Client: The target is an Rrf2 family transcriptional regulator from unclassified candidate division Zixibacteria.

Target sequence: MQFTRKGDYALRAMVYLADSQNSSTHTIDEISRNSKVPRHFLAKILKDLTRANLLIAVKGARGGYRLSRQASEISLLEVIEATIGQIALNLCNEGVDRCPDSETCGLYPVWDQASTAVKNIFGQTKLSSLKSK

Starting binder: SDSERSSRLDIRIIASALESLADEIEFEGYSERAAAEELDLFLSFIEPDVRRDPDASELLRELLRRLRRMIRRGEVNPRTLRAVAREFRRRL

Folding the sequences together gives this model.
């Protein structure tokens, strides 16, 4: 797995929402302009984030999106996995039974450690720590 | 169902993207090649979710197949993009 444009766009949108520092909703056009994510990509990303309960979509004339929790309570890992799925650096880390050759067992622990290290970095980083200063 | 509702929303999202790409080509100087590359990237945001959901609507699967065929055949232009958007909105 490699970090995709989708994950990058999702993080940009969420950092903007965290940085806006209020409980009001933001329209997709506001998020698009301020995060510099093209609107149609953002539409899919916001749907994924809402489905993962990281955003709340609000209907009506004052409709838009807001964070479902405080920015200090949302990790980068949650955002990434909501949009691009579980982080795995190779096929073996997608499941132990996905490894095609058990005689190479010396490699699986190295890939597993690397994948875990990446997950820990993103899991320890909260959206609030990335706010504009 | 949740899958049927999610598929209908995805169809609307895709249709809006097609309309936006058509406008970018026609009014903002976007090349048809650049629009096709952007469409290809955009579909990659959606296709994995559809592959993982056996209950995703057949209409959504048909739309994705149609757009992939358009990309392969070099048929991405304002007229084709708008025609597909119009057709699939009507069929919702």
């Amino acid at each position: 797995m490699q970090f995709t444009r989708k994950g990058d766009y999702a993080l940009r949108a969420m950092v903007y929402l965290a940085d806006s520092q209020n409980s009001s909703t933001h329209t997709i056009d506001e998020i698009s302009r301020n995060s510099k994510v093209p609107r149609h990509f953002l539409a899919k990303i916001l749907k994924d984030l809402t489905r993962a309960n990281l955003l709340i979509a609000v209907k009506g004339a004052r409709g838009g999106y807001r964070l479902s929790r405080q920015a200090s309570e949302i990790s980068l890992l949650e955002v990434i996995e909501a949009t691009i799925g579980q982080i795995a650096l190779n096929l073996c880390n997608e499941g132990v039974d996905r490894c095609p050759d058990s005689e190479t067992c010396g490699l699986y622990p190295v890939w597993d450690q690397a994948s875990t290290a990446v997950k820990n970095i993103f899991g320890q980083t909260k959206l609030s720590s990335l706010k504009s200063k | 169902s949740d899958s049927e509702r999610s598929s209908r929303l995805d169809i609307r999202i895709i249709a809006s993207a097609l309309e936006s790409l058509a406008d970018e080509i026609e009014f903002e100087g976007y090349s048809e090649r650049a629009a096709a590359e952007e469409l290809d990237l955009f579909l990659s945001f959606i296709e994995p979710d559809v592959r993982r959901d056996p209950d995703a609507s057949e209409l959504l699967r048909e739309l994705l197949r149609r757009l992939r065929r358009m990309i392969r055949r070099g048929e991405v232009n304002p007229r084709t993009l708008r025609a597909v958007a119009r057709e699939f909105r009507r069929r919702l």

Consultant: Every structure and binding effect here is computed, not measured.

Client: In the binder, A17 touches the target's H40, while E38 hydrogen-bonds to H40 and lies against it and F41. What happens to binding with A17→Q/E38→L?

Consultant: Binding probably deteriorates sharply, and no reliable complex emerges. Glutamine may crowd H40, and leucine cannot hydrogen-bond to it. The starting binder remains the reference, our best design so far.

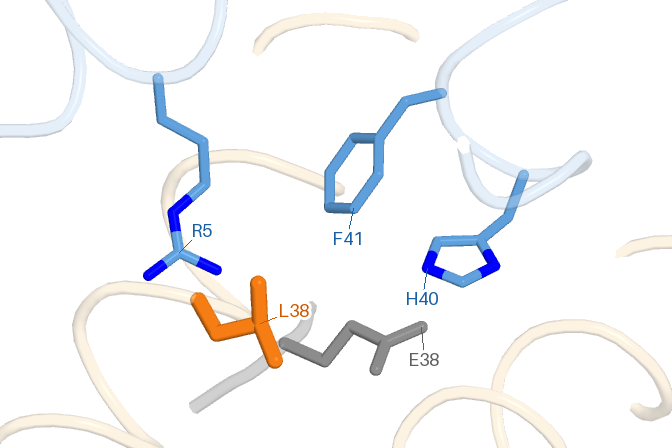
E38→L beside the target's R5, H40 and F41, with the old side chain gray, the new one orange and target residues blue. Only one of the repeated predictions is pictured each time, with dashes for its possible hydrogen bonds; some don't hold up in repeat predictions, and the text doesn't count them.

Client: The binder's L41 contacts the target's R5 and F41, and its F42 contacts H40 and F41. How does L41→P/F42→H alter recognition?

Consultant: Predicted recognition worsens greatly, leaving the placement uncertain. Proline probably disrupts the binder's second helix, and histidine offers a less hydrophobic surface.

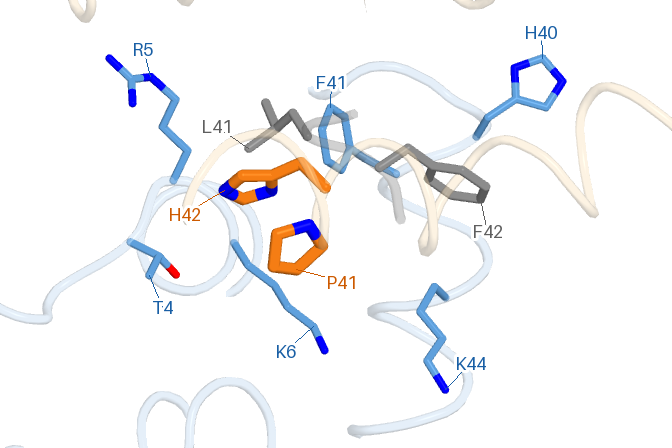
L41→P/F42→H with the target's R5, H40 and F41.

Client: Does E24→I/L41→Y weaken or strengthen the grip? E24 has no lasting target contact, and L41 meets the target's R5 and F41.

Consultant: It weakens the predicted grip. I24 stays clear, while Y41 keeps leucine's partners and hydrogen-bonds to the backbone of the target's R5 and K6. The binder's E38 trades its H40 hydrogen bond for an R5 salt bridge, and F45 exchanges Y9 for K44. The larger ring may displace its neighbours.

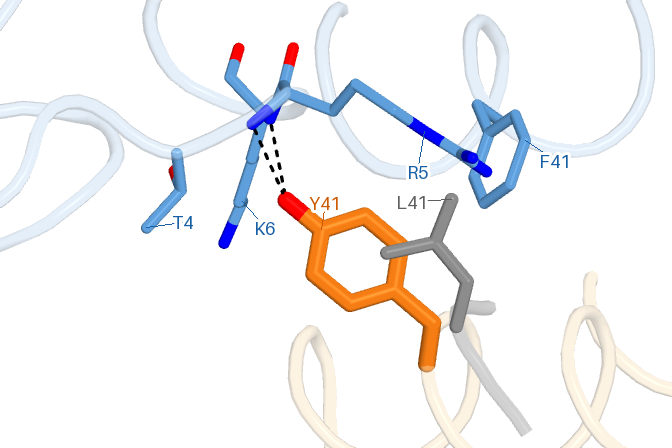
L41→Y with the target's R5, K6 and F41.

Client: E38 meets the target's H40 and F41. F45 nestles among the target's R5, K6, Y9, F41 and I45, with a backbone hydrogen bond to K6. Is E38→K/F45→Q worse than the reference?

Consultant: Yes, it is predicted to be far worse, with no dependable binding arrangement. Glutamine probably fills the ring's niche poorly, and lysine adds positive charge near an already basic surface.

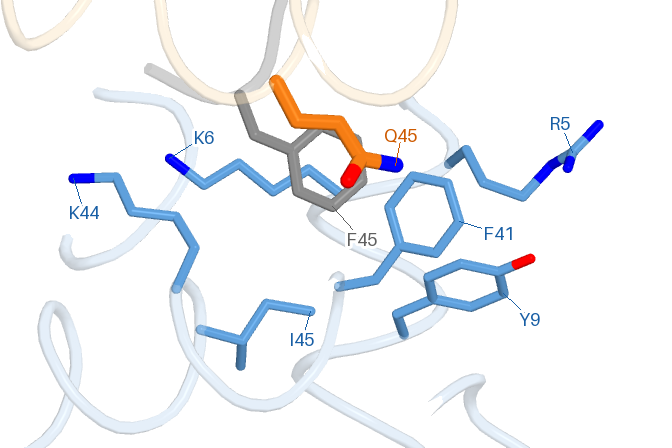
F45→Q on the reference pose, with the target's K6, Y9 and F41.

Client: D10 forms a salt bridge with the target's K47, E24 is free, and E38 meets H40 and F41. What happens with D10→Q/E24→L/E38→N?

Consultant: Binding probably stays level, but the binder docks differently. Q10 loses contact, L24 touches the target's Q124, and N38 touches A117. This says little about tolerance at the original site, and the reference stays.

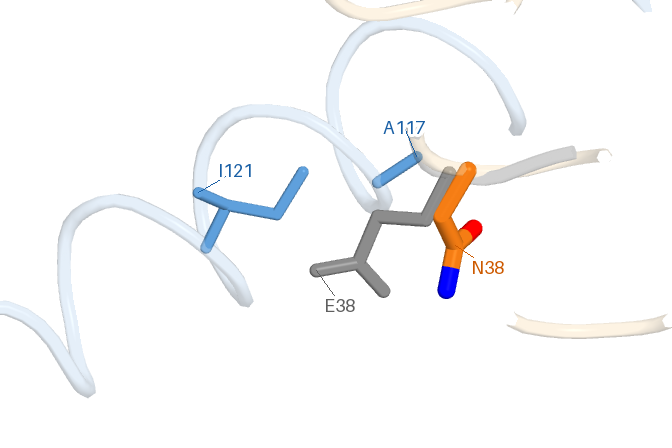
E38→N with the target's A117 and I121, the old binder laid onto the new pose.

Client: A17 and F42 touch the target's H40, and F42 also meets F41. D49 pairs with the target's K44, close to its like-charged D48. How does A17→L/F42→T/D49→L alter recognition?

Consultant: Modelled recognition is much worse, and the docking is unresolved. Crowding at 17, a missing ring at 42 and a lost salt bridge could each contribute.

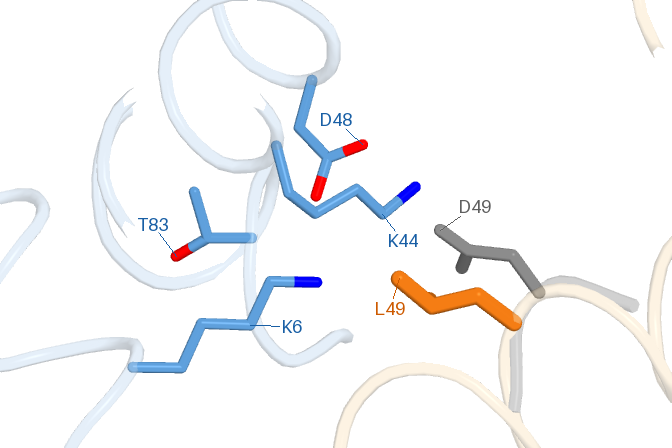
D49→L on the reference pose, with the target's K6, K44 and D48.

Client: L41 lies against the target's R5 and F41, and F45 occupies the niche beside Y9. Does L41→I/F45→D weaken or strengthen the grip?

Consultant: It greatly weakens the expected grip, with no trustworthy pose. Burying aspartate against hydrophobic residues is probably costly, though isoleucine's share is unknown.

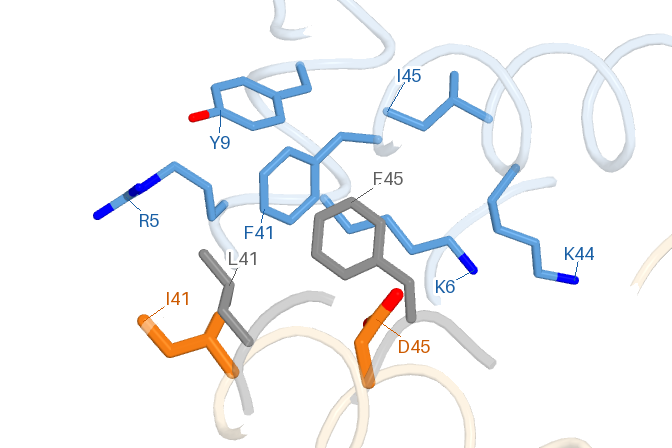
L41→I/F45→D on the reference pose, with the target's R5, Y9 and F41.

Client: L9 rests against the target's K47, and T80, in the fourth helix, has no stable target contact. Is L9→E/T80→N worse than the reference?

Consultant: No, it is predicted to be better, and becomes the reference. E9 still touches K47, and N80 stays off the target. An acid plausibly suits that lysine, but no salt bridge appears between them, and neither replacement is isolated.

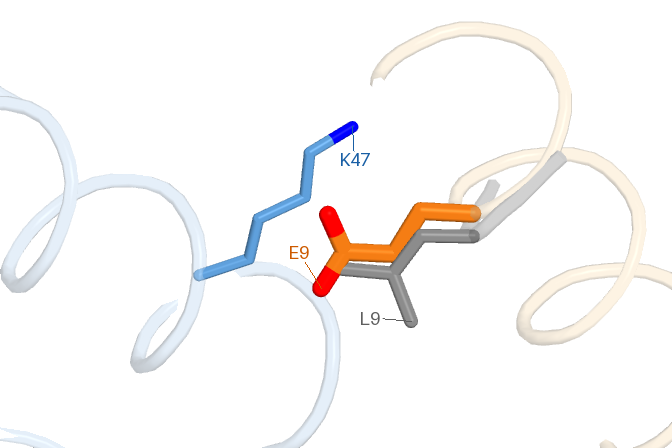
L9→E with the target's K47.

Client: E9 touches the target's K47, I13 spans A43, K44 and K47, and L41 meets R5 and F41. What happens with E9→K/I13→F/L41→Q?

Consultant: Binding probably deteriorates severely, and no convincing complex forms. K9 may repel K47, phenylalanine may be too bulky, and glutamine gives up hydrophobic surface.

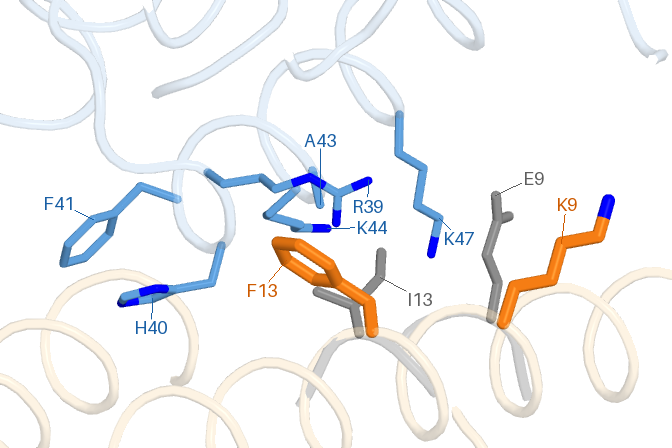
E9→K/I13→F on the reference pose, with the target's A43, K44 and K47.

Client: With E9 and I13 on those same target residues and E24 free, how does E9→G/I13→E/E24→T alter recognition?

Consultant: Predicted recognition worsens greatly. G9 loses contact, E13 forms a salt bridge to the target's K47 but leaves A43 and K44, and T24 touches H40. The binder's S6 loses its hydrogen bonds to K47, and D10 loses a K44 salt bridge. The new ion pair apparently cannot compensate, and glycine may loosen the helix.

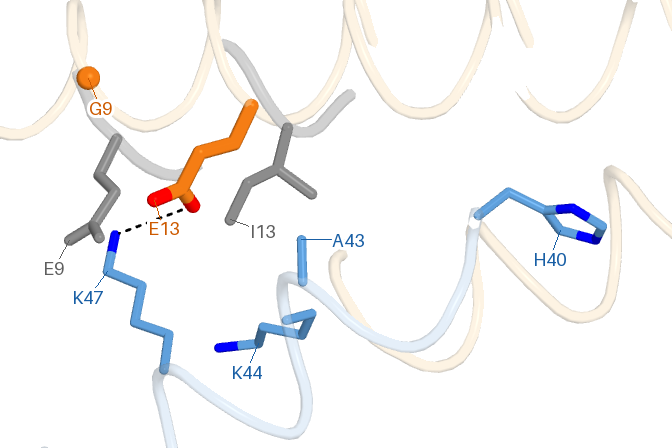
E9→G/I13→E with the target's A43, K44 and K47.

Client: I46 leans on the target's K44, and D49 now pairs with K6 and K44, near D48. Does I46→F/D49→E weaken or strengthen the grip?

Consultant: It strengthens the predicted grip, so both replacements enter the reference. F46 still meets K44, perhaps covering more of its hydrocarbon stem. The longer E49 pairs with K44 and R51, still near D48, and the binder's S6 gains a hydrogen bond to R51. Either replacement could be responsible.

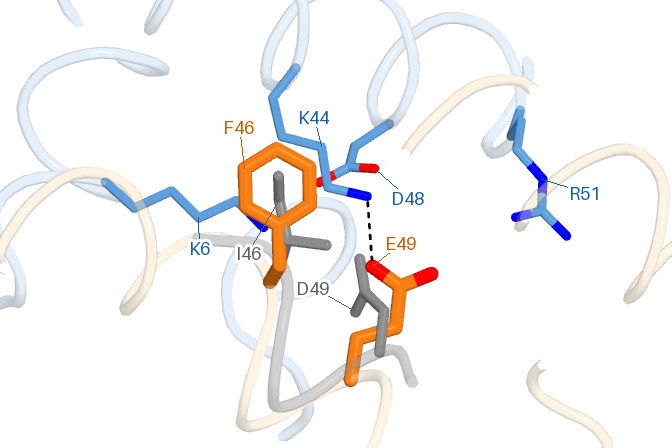
I46→F/D49→E with the target's K6, K44, D48 and R51.

Client: L41 meets the target's R5 and F41, F45 fills the niche by Y9, and F46 covers K44. Is L41→Y/F45→L/F46→Q worse than the reference?

Consultant: Yes, far worse in the prediction, with no settled placement. Losing the neighbouring rings probably removes much of the packing, and Y41 appeared in an earlier setback too.

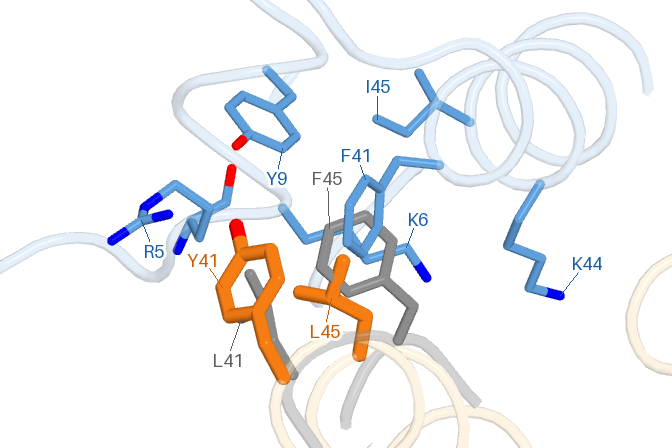
L41→Y/F45→L on the reference pose, with the target's R5, Y9 and F41.

Client: Y30 lies in a loop without steady target contact, and E49 pairs with the target's K44 and R51. What happens with Y30→M/E49→D?

Consultant: Binding probably stays level, so the reference stands. M30 remains clear, and D49 pairs with K6 and K44. The binder's S6 loses its R51 bond, while F45 gains contact with K44. Either acid seems acceptable at 49, hinting that F46 mattered more in the earlier gain.

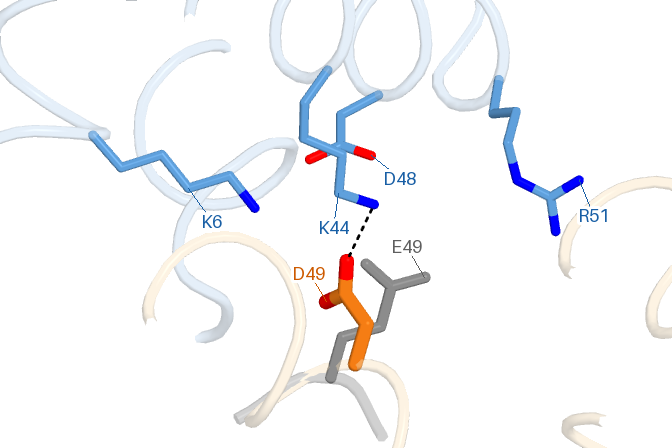
E49→D with the target's K6, K44, D48 and R51.

Client: E38 hydrogen-bonds to the target's H40 and touches F41, and E49 pairs with K44 and R51. How does E38→D/E49→D alter recognition?

Consultant: Predicted recognition worsens. D38 retains only F41, and D49 pairs only with K44, a contact that F45 gains and I13 loses. Since D49 was just tolerated, the shorter reach at 38 is the likelier cause.

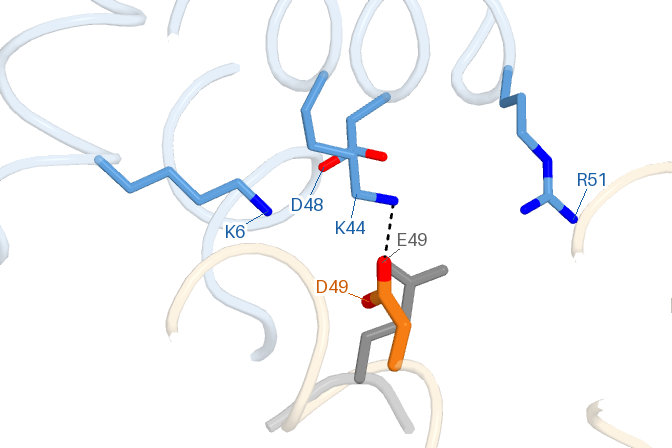
E49→D with the target's K6, K44, D48 and R51.

Client: A17 touches the target's H40, and F46 covers K44. Does A17→F/F46→Y weaken or strengthen the grip?

Consultant: It weakens the modelled grip. Both new rings keep those partners, but the binder's I13 loses K44 and K47, and E38 loses its H40 hydrogen bond. Bulk at 17 may wedge the surfaces apart, although tyrosine's hydroxyl could also matter.

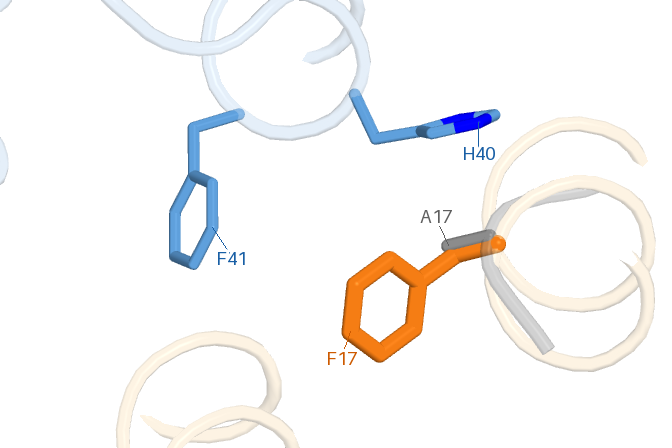
A17→F with the target's H40 and F41.

Client: E9 touches the target's K47, I13 spans A43, K44 and K47, and F46 covers K44. Is E9→N/I13→V/F46→H worse than the reference?

Consultant: Yes, it is expected to be much worse, and its position is unreliable. Lost charge and reduced hydrophobic cover probably add up around those lysines.

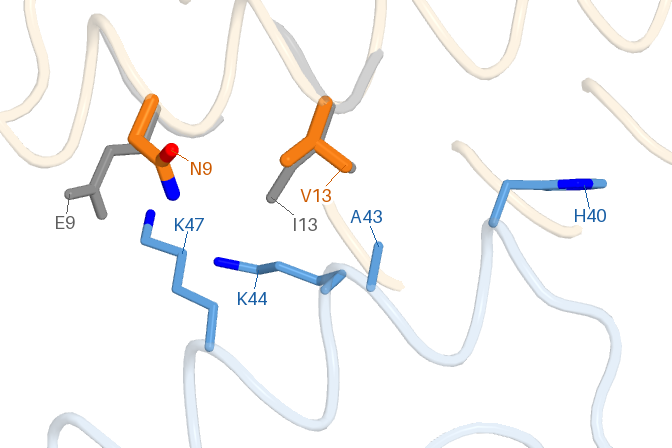
E9→N/I13→V on the reference pose, with the target's A43, K44 and K47.

Client: E38 meets the target's H40 and F41, and F45 sits among R5, K6, Y9, F41 and I45. What happens with E38→R/F45→W?

Consultant: Binding probably deteriorates sharply, without a credible complex. Tryptophan may overfill the niche, and arginine may be repelled by the basic surface.

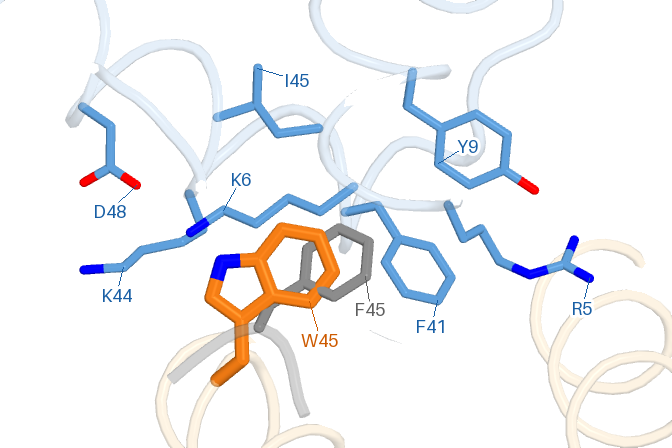
F45→W with the target's K6, Y9, F41 and I45.

Client: F45 occupies that same niche, and F46 covers the target's K44. How does F45→L/F46→H alter recognition?

Consultant: Computed recognition worsens greatly, with no well-defined docking. Leucine may underfill the niche, and histidine may be too polar for the lysine's stem.

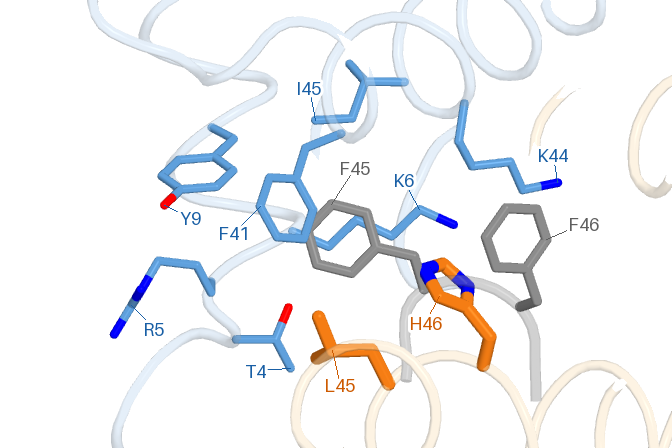
F45→L/F46→H on the reference pose, with the target's Y9, F41 and K44.

Client: E24 and I25 have no persistent target contacts, and E49 pairs with the target's K44 and R51. Does E24→R/I25→M/E49→D weaken or strengthen the grip?

Consultant: It strengthens the predicted grip, making this mutant the reference. R24 and M25 stay off the target, and D49 pairs with K6 and K44. The binder's S6 loses its R51 bond, I13 loses K44, and E38 loses its H40 bond. The contacts do not explain the gain.

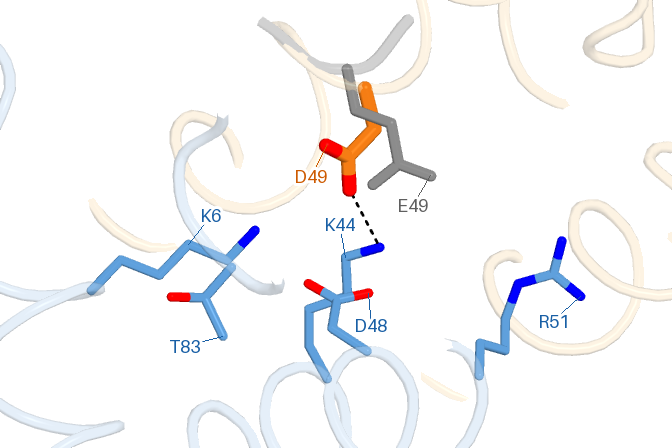
E49→D with the target's K6, K44, D48 and R51.

Client: Which design is best overall?

Consultant: That last mutant, which has a confidently modelled interface and is predicted to bind far better than the start. It carries L9→E/E24→R/I25→M/I46→F/T80→N, with aspartate restored at 49.

Final binder: SDSERSSREDIRIIASALESLADRMEFEGYSERAAAEELDLFLSFFEPDVRRDPDASELLRELLRRLRRMIRRGEVNPRNLRAVAREFRRRL

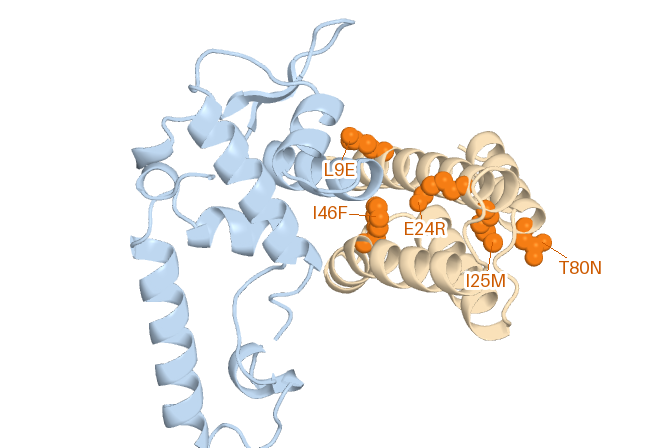
The final complex, target pale blue and binder pale orange, with side chains that differ from the start as orange spheres.

Client: What does this target want from a binder?

Consultant: The predictions favor a hydrophobic centre edged with acids, though replacements always came in groups, so individual preferences are inferred. On the binder's second helix, they favor phenylalanine at 45 for the niche formed by the target's R5, K6, Y9, F41 and I45. Leucine at 41 and phenylalanine at 42 cover the target's F41, and phenylalanine at 46 covers K44. Either acid at 49 pairs with K44. Glutamate is preferred at 38, though its H40 hydrogen bond seems dispensable.

On the first helix, they favor S6, E9 and D10 around the target's K47, isoleucine at 13 against A43, and a small alanine at 17 facing H40.

They disfavor bulk at 17, positive charge at 9 or 38, helix-breaking proline or glycine at the interface, polar replacements in the hydrophobic centre, and larger or smaller side chains at 45. An added hydrogen bond or salt bridge is not expected to help if it unsettles the surrounding contacts.